Antibody mutations at a loop and helix surface of a DUF1488 protein

A methionine, followed by a proline in a loop near the N-terminus, marked this site on a DUF1488 domain-containing protein from Ancylobacter. The site also took in arginine-bearing strands, a charged loop and the face of a helix. The binder was an antibody Fv, numbered here sequentially along each chain. All structures and binding effects came from computation rather than measurement.

Target sequence: MVLHHSAMPADDLPDSREIRFRLRGDKDLITCLVGWDVLDRLGDSEAASRADRLARFEEHRTGIEAAAMRKIDTSGAPDGVLRLKAADILQQ

Starting Fv: VH: EVQLQESGAELVRPGTSVKMSCKAAGYTFTAYGIGWVKQRPGHGLEWIGDILPGDGVTNYNEKFKGKATLTADTSSSTAYMQLSSLTSEDSALYYCARTEPERGYSFGYWGQGTLVTVSA VL: DIVMTQSPASLSASVGETVTITCRASENIVNKLTWYQQKQGKSPQLLVYNAKNLGEGVPSRFSGSGSGTQFSLKINSLQPEDFGSYYCQHYLLYPFTFGTGTKLEIK

A model of the two together, with the target as the first chain:
């Protein structure tokens, strides 16, 4: 599967405490999820607001998307959804 | 060619509902978002909300929650917006527009607009 | 909501002049800002995305700048087709609100 950056805005999902973003596949978008806990660890502090959390995501977006692409390459995206764990991102 | 064709002008009474359409052509409908924008003279552009037809996720400006409902039919490549409980404040030109995922959140292709006139 | 404030609200200028319009965000939006141009009676058109990148087919006399909370759109050597309204829009956090608008008129 050939994956591309979507550059579409991410969305903050407070009910599940995740950020949702997209990668672009051949015919549709692939949904990716990364937990607030991962964003807090990337910034070495709890984000002060939803806007701060999304700004932090955007500042780290390239690395997060690269990790998502690697995980899809090795494990696939069952049901069109990929969940990223801290280990997926913080190990490089 | 990417095209967004909006439904025709509507003259409607207060208290009723209207449903307008935005038919997409020339691209893979489920791979791109559709946003809706309201324009009244003196009020500029107002973002109503968007929908990603591939997974049905919607996002609304809180100002329009309860007023606008966004849906999409992937089999006909058509997005819809329904406005409910119409008042004179809803008289406006309504655009649909496609997001450009390679260009951040930007509307690269716009419909021609649907004029809604709410008149007693 | 993140509030987008444009200035000036209206501006008169002559062909050949250079103008700058600004957009201020109430919160840090990084570079998540788009500029649109709307000519009278037409749909809006994409000018600049990600604060600085020109849309397809947009003349190089347009340029965007800024990051964080302060953004500018500069138009060098105005042409007759540049008159109209200009809007910024942020896209960091829903709702993705537009700015208040700037009307650019011929003097």
């Amino acid at each position: 599967m050939v994956l591309h950056h979507s550059a579409m805005p991410a969305d903050d999902l407070p009910d599940s405490r995740e950020i949702r973003f997209r990668l672009r596949g051949d015919k549709d978008l692939i949904t990716c999820l990364v937990g607030w806990d991962v964003l807090d660890r990337l910034g070495d502090s709890e984000a002060a607001s939803r806007a701060d959390r999304l700004a932090r995501f955007e500042e780290h977006r390239t690395g997060i998307e690269a990790a998502a692409m690697r995980k899809i390459d090795t494990s696939g995206a069952p049901d069109g959804v990929l969940r990223l764990k801290a280990a997926d991102i913080l190990q490089q | 060619e990417v095209q967004l064709q909006e439904s025709g002008a509507e003259l409607v009474r207060p208290g009723t509902s209207v449903k307008m359409s935005c038919k997409a052509a020339g691209y893979t409908f489920t791979a791109y978002g559709i946003g809706w924008v309201k324009q009244r003279p003196g009020h500029g552009l107002e973002w109503i909300g968007d929908i990603l037809p591939g997974d049905g996720v919607t996002n609304y400006n809180e100002k329009f929650k309860g007023k606008a409902t966004l849906t999409a039919d992937t089999s006909s490549s058509t997005a819809y917006m329904q406005l409910s409980s119409l008042t004179s404040e809803d008289s406006a030109l309504y655009y649909c527009a496609r997001t450009e995922p390679e260009r951040g959140y930007s509307f690269g292709y716009w419909g021609q607009g649907t004029l809604v006139t709410v008149s007693a | 909501d993140i509030v987008m404030t444009q200035s000036p609200a209206s501006l008169s200028a002559s062909v050949g002049e250079t103008v700058t319009i600004t957009c201020r965000a109430s919160e840090n939006i990084v570079n998540k800002l788009t500029w649109y141009q709307q000519k009278q009676g037409k749909s809006p058109q994409l000018l600049v995305y990600n604060a600085k990148n020109l849309g397809e087919g947009v003349p190089s006399r347009f340029s965007g700048s800024g990051s964080g909370t302060q953004f500018s759109l500069k138009i060098n050597s105005l042409q007759p087709e540049d008159f109209g309204s200009y809007y910024c829009q942020h896209y960091l956090l829903y709702p993705f609100t537009f700015g208040t608008g700037t009307k650019l008129e011929i003097k």

At the start, heavy-chain loops met target Met8, Pro9 and Leu29, with heavy-chain Asp55 and Glu102 forming salt bridges to target Arg22 and Arg24, respectively. The light chain lay mainly along the helix, where its Lys32 paired with target Glu58.

Trial 1 combined heavy-chain p.Thr99Ile and p.Tyr105Phe in CDR-H3 and was predicted to improve binding. Ile99 packed against target Met8, which threonine had only grazed, and Phe105 covered target Ser6 through Pro9, where tyrosine had met only Pro9. Better nonpolar coverage probably helped, though neither mutation could be credited alone. Both were kept.

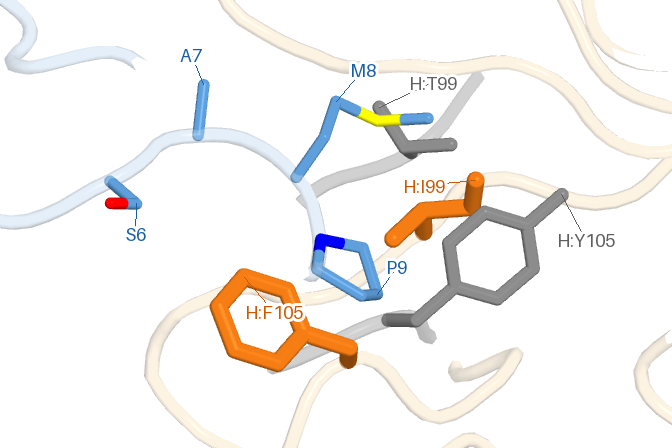
Heavy-chain p.Thr99Ile and p.Tyr105Phe beside target Ser6 to Pro9, with old side chains gray, new ones orange and target residues blue. Throughout, dashed lines are the polar contacts of just the one model drawn; the text counts only contacts that most of the models share.

With heavy-chain p.Ala31Tyr in CDR-H1, predicted affinity rose in trial 2. Alanine had scarcely reached the target, whereas tyrosine lay against target Arg24 and Lys27 and hydrogen-bonded to the backbone of Gly25, Asp26 and Lys27. The longer side chain apparently bridged a gap, and it was carried forward.

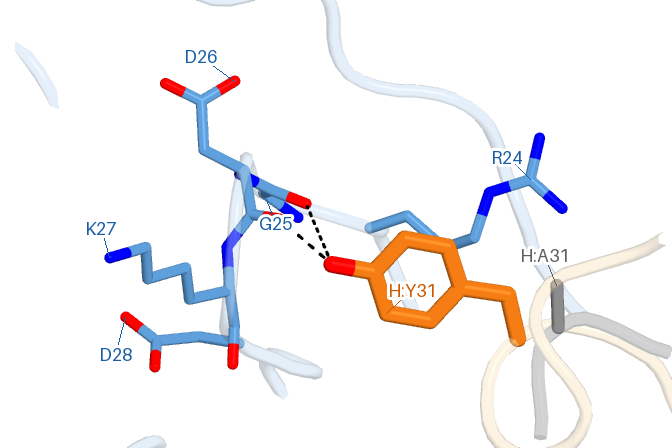
Heavy-chain p.Ala31Tyr with target Arg24 to Asp28.

Trial 3 introduced light-chain p.Tyr91Gln and p.Leu93Gln in CDR-L3, leaving predicted binding about the same. Gln93 retained leucine's packing on target Arg50, Ala51 and Leu54 and added a hydrogen bond to the Ala51 backbone, while Gln91 lost tyrosine's faint contact with target Pro9. Neither was adopted.

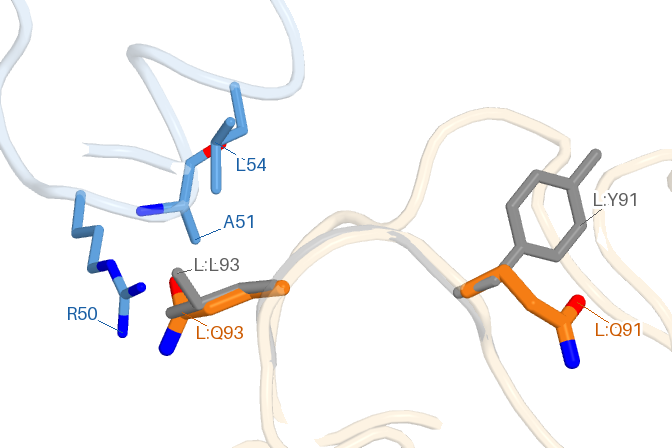
Light-chain p.Tyr91Gln and p.Leu93Gln with target Arg50, Ala51 and Leu54.

Light-chain p.Val30Ala and p.Tyr91Asp, in trial 4, were predicted to impair binding. The shorter CDR-L1 residue Ala30 kept target Ala55 but lost Glu59, and Asp91 found no stable partner. Heavy-chain contacts disappeared too, including the Asp55 salt bridge to target Arg22, suggesting a wider shift.

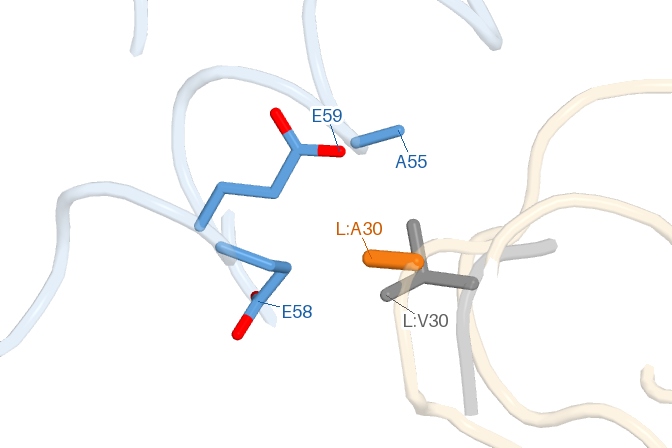
Light-chain p.Val30Ala with target Ala55, Glu58 and Glu59.

Trial 5, heavy-chain p.Leu52Tyr with p.Phe105Tyr, was inferior by the score to the best design so far. In CDR-H2, Leu52 had touched target Met8, Arg22 and Leu29, but tyrosine kept only Met8. Tyr105 held target Pro9 while losing Ser6, Met8 and Arg61. Either mutation could have caused the thinner packing.

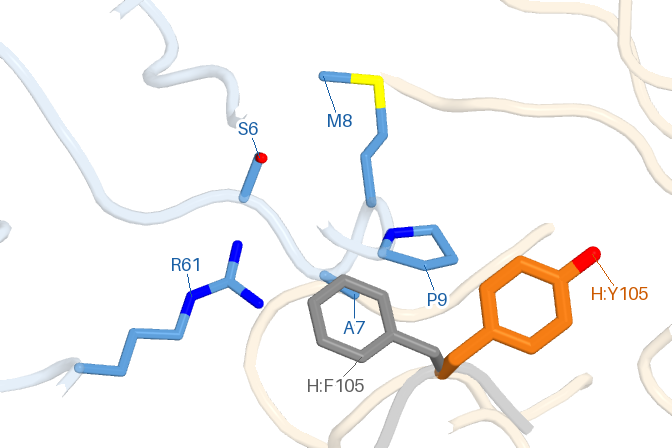
Heavy-chain p.Phe105Tyr with target Ser6 to Pro9 and Arg61.

Predicted affinity fell sharply in trial 6 with light-chain p.Leu92Glu and p.Leu93Phe. The leucines had together covered target Arg50, Ala51, Leu54 and Ala55. The variant could not be placed reliably, so it was only a guess that a charge and a rigid ring suited this largely nonpolar patch poorly.

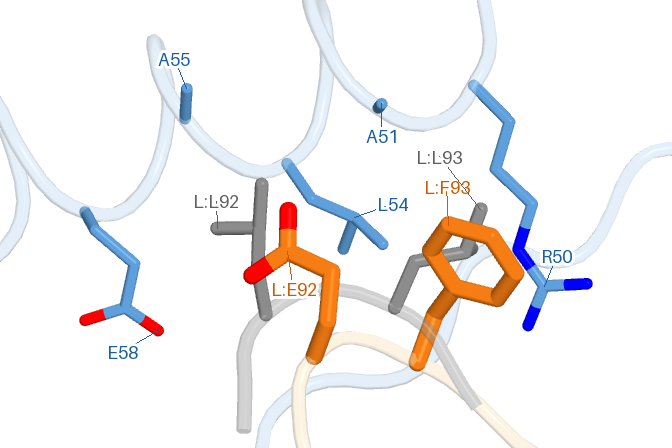
Light-chain p.Leu92Glu and p.Leu93Phe with target Arg50, Ala51, Leu54, Ala55 and Glu58.

Trial 7 paired heavy-chain p.Tyr32Val with light-chain p.Leu93Trp and was predicted to bind much worse. Heavy-chain position 32 only brushed target Arg24 either way. Trp93 left target Ala51 and reached Asp11 and Asp12, perhaps too bulky for leucine's place, though Tyr32 might also have supported its own loop.

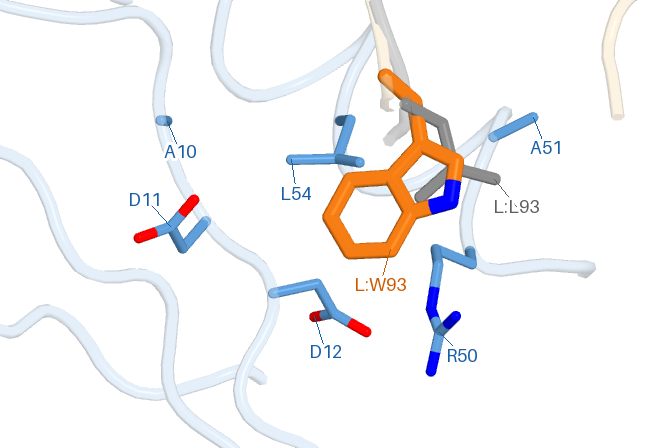
Light-chain p.Leu93Trp with target Ala10 to Asp12, Arg50, Ala51 and Leu54.

Heavy-chain p.Leu52Trp and light-chain p.Leu93Trp made trial 8 far inferior by the score. Large indoles replaced leucines that had fitted against the target's strands and helix, respectively. Crowding was plausible, but no dependable model of the complex emerged to show it.

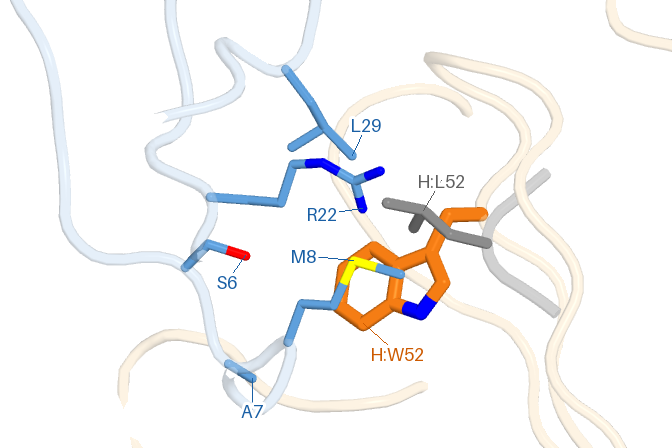
Heavy-chain p.Leu52Trp with target Ser6 to Met8, Arg22 and Leu29.

In trial 9, heavy-chain p.Tyr31Phe with light-chain p.Leu93Gln was predicted to bind more tightly. Phe31 gave up tyrosine's hydrogen bonds but spread its packing to target Asp26, Asp28 and Leu29. Gln93 again bonded to the target Ala51 backbone without losing leucine's contacts. Their shares of the gain were unresolved, and both entered the best design so far.

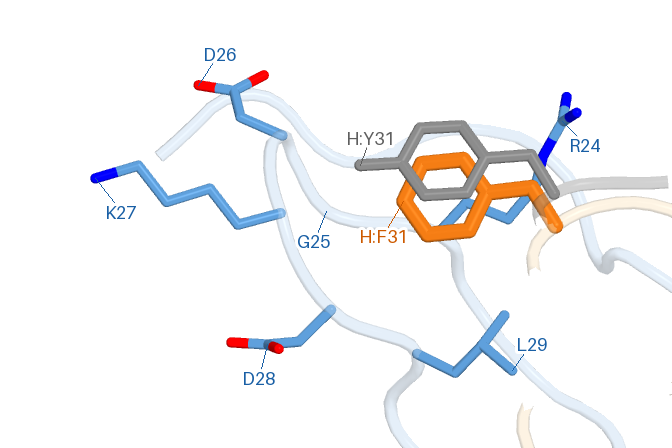
Heavy-chain p.Tyr31Phe with target Arg24 to Leu29.

Trial 10 made heavy-chain p.Phe31Leu and p.Phe105Tyr, and predicted affinity rose. Leu31 held the ring's contacts except target Asp26, and heavy-chain Thr30 gained a hydrogen bond to the target Lys27 backbone. Tyr105 packed along target His5 through Pro9 and hydrogen-bonded to His5, Arg61 and the Ser6 backbone. It had made no such bonds at the start or in trial 5, so its fit seemed to depend on its surroundings. Both mutations were retained.

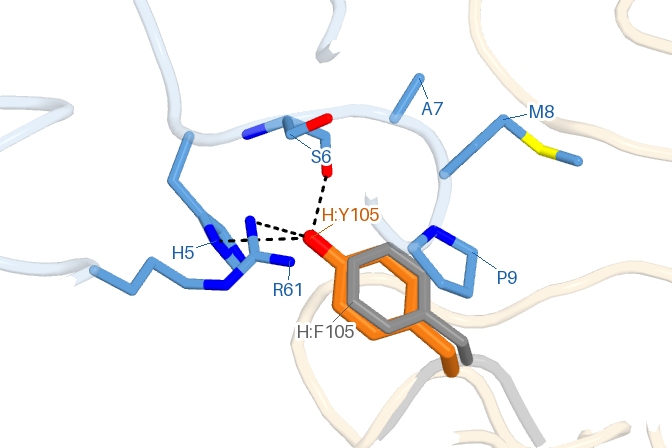
Heavy-chain p.Phe105Tyr with target His5 to Pro9 and Arg61.

Heavy-chain p.Leu31Phe alone, in trial 11, was predicted to bind more weakly. The ring kept leucine's contacts and added target Gly25, but the heavy-chain Thr30 hydrogen bond vanished. This isolated a preference for leucine, probably a matter of shape, since touching more residues had not helped.

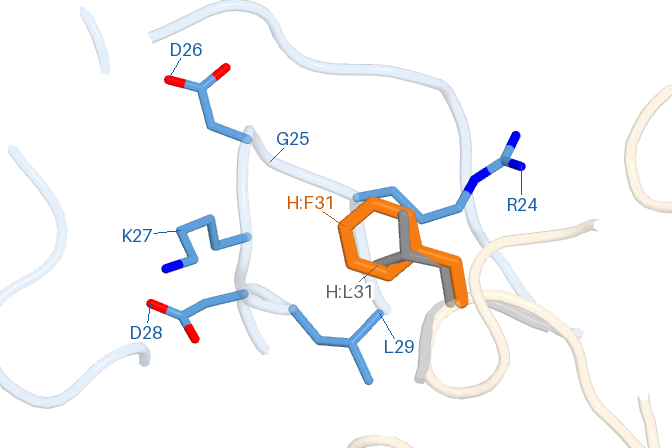
Heavy-chain p.Leu31Phe with target Arg24 to Leu29.

Trial 12 joined heavy-chain p.Asp55Ser to light-chain p.Lys32Asp and was predicted to impair binding severely. No trustworthy pose was obtained. Serine removed the charge that had paired with target Arg22, and aspartate put an acid where lysine had paired with target Glu58, so lost charge complementarity was the likely cause.

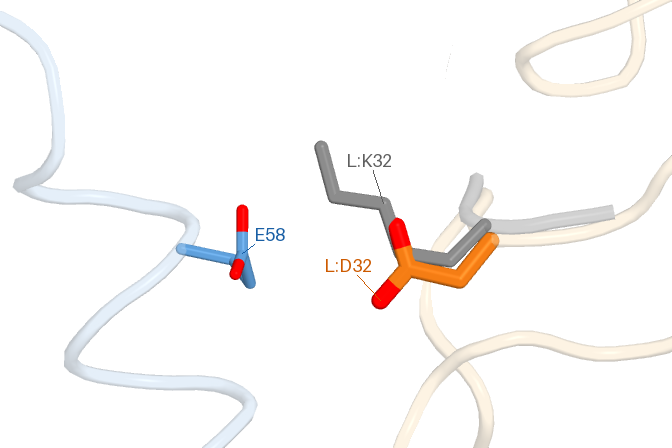
Light-chain p.Lys32Asp with target Glu58, the variant laid onto the earlier design's pose.

With heavy-chain p.Gly33Ala and p.Glu102Gln, predicted affinity fell steeply in trial 13. Neutral Gln102 lost the salt bridge to target Arg24 and lay against His5 instead. Ala33 packed on target Met8, which glycine had hardly touched, but heavy-chain Ile99 lost that contact. The missing charge, the added methyl or both could have been responsible.

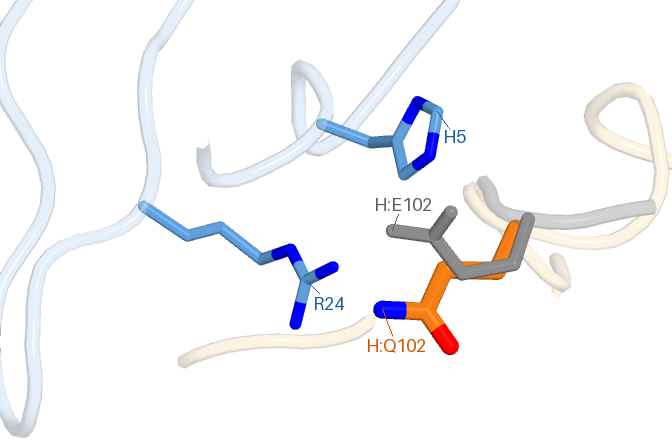
Heavy-chain p.Glu102Gln with target His5 and Arg24.

Trial 14, light-chain p.Gln93Trp, was predicted to bind worse. Tryptophan met the same helix residues but lacked the hydrogen bond to target Ala51, and light-chain Leu92 lost its contact with that alanine. A slimmer side chain seemed to let both positions settle on the helix.

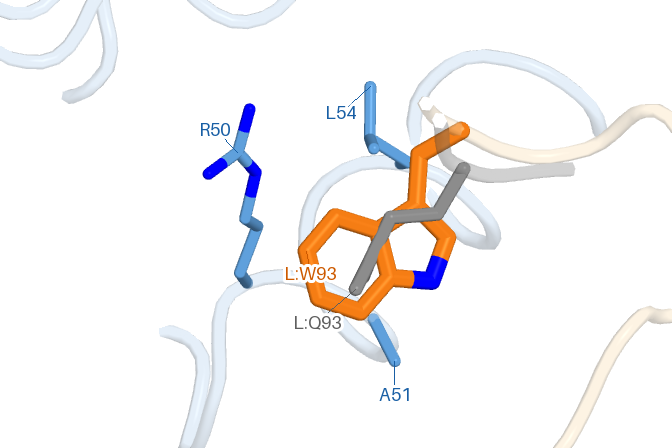
Light-chain p.Gln93Trp with target Arg50, Ala51 and Leu54.

Heavy-chain p.Leu31Tyr, in trial 15, was predicted to bind far more weakly. Tyrosine hydrogen-bonded to target Arg24 and Asp26 but surrendered leucine's packing on Arg24, Lys27, Asp28 and Leu29, and the heavy-chain Thr30 bond also went. Although it had beaten alanine earlier, tyrosine here apparently traded close packing for less useful polar contacts.

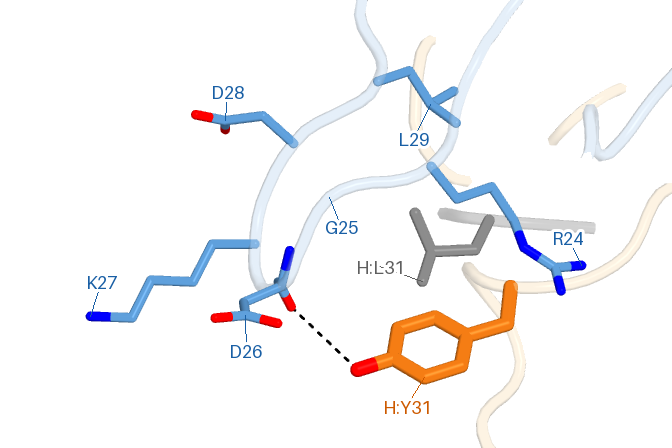
Heavy-chain p.Leu31Tyr with target Arg24 to Leu29.

Trial 16 tried heavy-chain p.Thr30Ile, and predicted affinity barely moved. Isoleucine replaced the backbone hydrogen bond with packing on target Lys27, which heavy-chain Leu31 no longer touched. That bond therefore looked replaceable, and unlikely by itself to explain the losses at position 31. Threonine stayed.

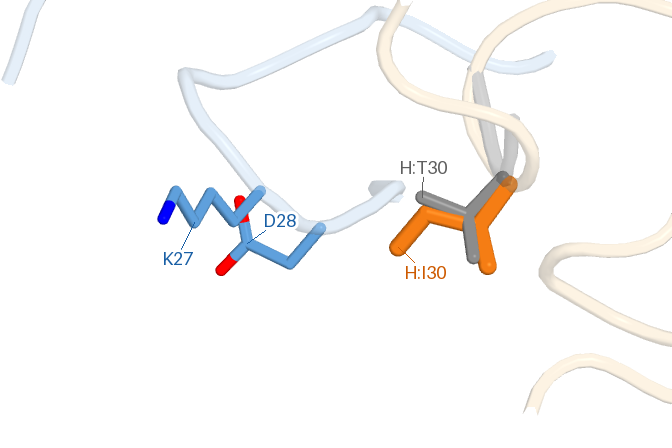
Heavy-chain p.Thr30Ile with target Lys27 and Asp28.

Heavy-chain p.Leu31Phe and p.Asp55Ser together, in trial 17, were predicted to bind much worse, and the complex could not be modelled with confidence. Phe31 alone had cost less, which implicated the loss of Asp55, with its salt bridge to target Arg22 and its packing on Leu29.

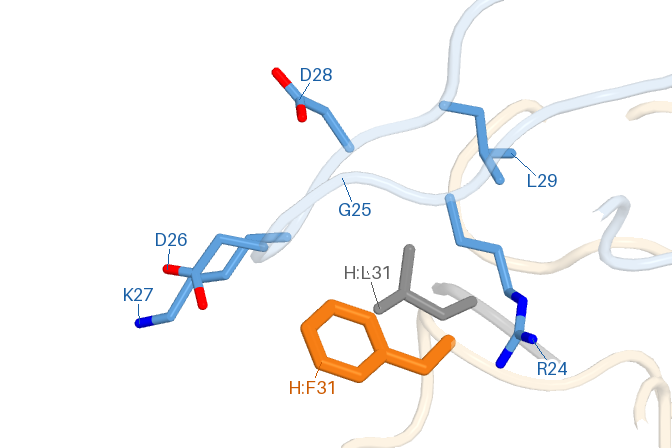
Heavy-chain p.Leu31Phe with target Arg24 to Leu29, the variant laid onto the earlier design's pose.

In trial 18, heavy-chain p.Ile99Phe was about level by the score. The ring kept target Met8 and also reached Pro9 without evident benefit, suggesting that either hydrophobic residue served. Isoleucine remained.

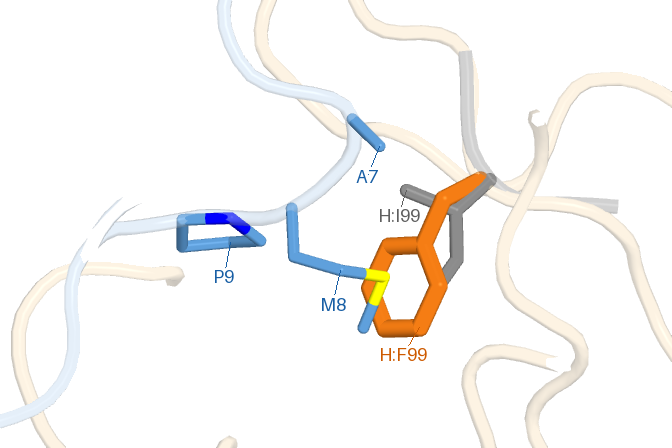
Heavy-chain p.Ile99Phe with target Ala7, Met8 and Pro9.

The best design overall came from trial 10, with a confidently modelled interface and far better predicted binding than the start. It carried heavy-chain p.Ala31Leu and p.Thr99Ile and light-chain p.Leu93Gln, with heavy-chain position 105 back at its original tyrosine.

Final Fv: VH: EVQLQESGAELVRPGTSVKMSCKAAGYTFTLYGIGWVKQRPGHGLEWIGDILPGDGVTNYNEKFKGKATLTADTSSSTAYMQLSSLTSEDSALYYCARIEPERGYSFGYWGQGTLVTVSA VL: DIVMTQSPASLSASVGETVTITCRASENIVNKLTWYQQKQGKSPQLLVYNAKNLGEGVPSRFSGSGSGTQFSLKINSLQPEDFGSYYCQHYLQYPFTFGTGTKLEIK

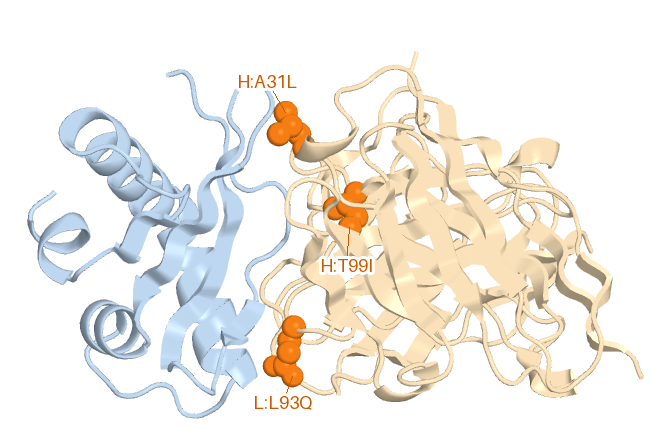
The final complex, with the target pale blue, the binder pale orange and side chains differing from the start as orange spheres.

The predictions favored nonpolar cover for target Met8 and Pro9, from heavy-chain Leu52 and isoleucine or phenylalanine at 99, with heavy-chain Tyr105 adding hydrogen bonds alongside. Against target Arg24 through Leu29 they preferred leucine at heavy-chain 31, while position 30 accepted threonine or isoleucine. On the helix they favored light-chain Leu92 beside a slender residue at 93, with glutamine able both to pack and to bond to the backbone.

They also favored keeping heavy-chain Asp55 and Glu102 opposite target Arg22 and Arg24, and light-chain Lys32 opposite target Glu58, although these charges were only altered alongside other mutations. The changes to avoid, on these predictions, were removing or reversing those charges, replacing heavy-chain Leu31 with a ring, and putting aromatics at light-chain 93 or, less certainly, heavy-chain 52.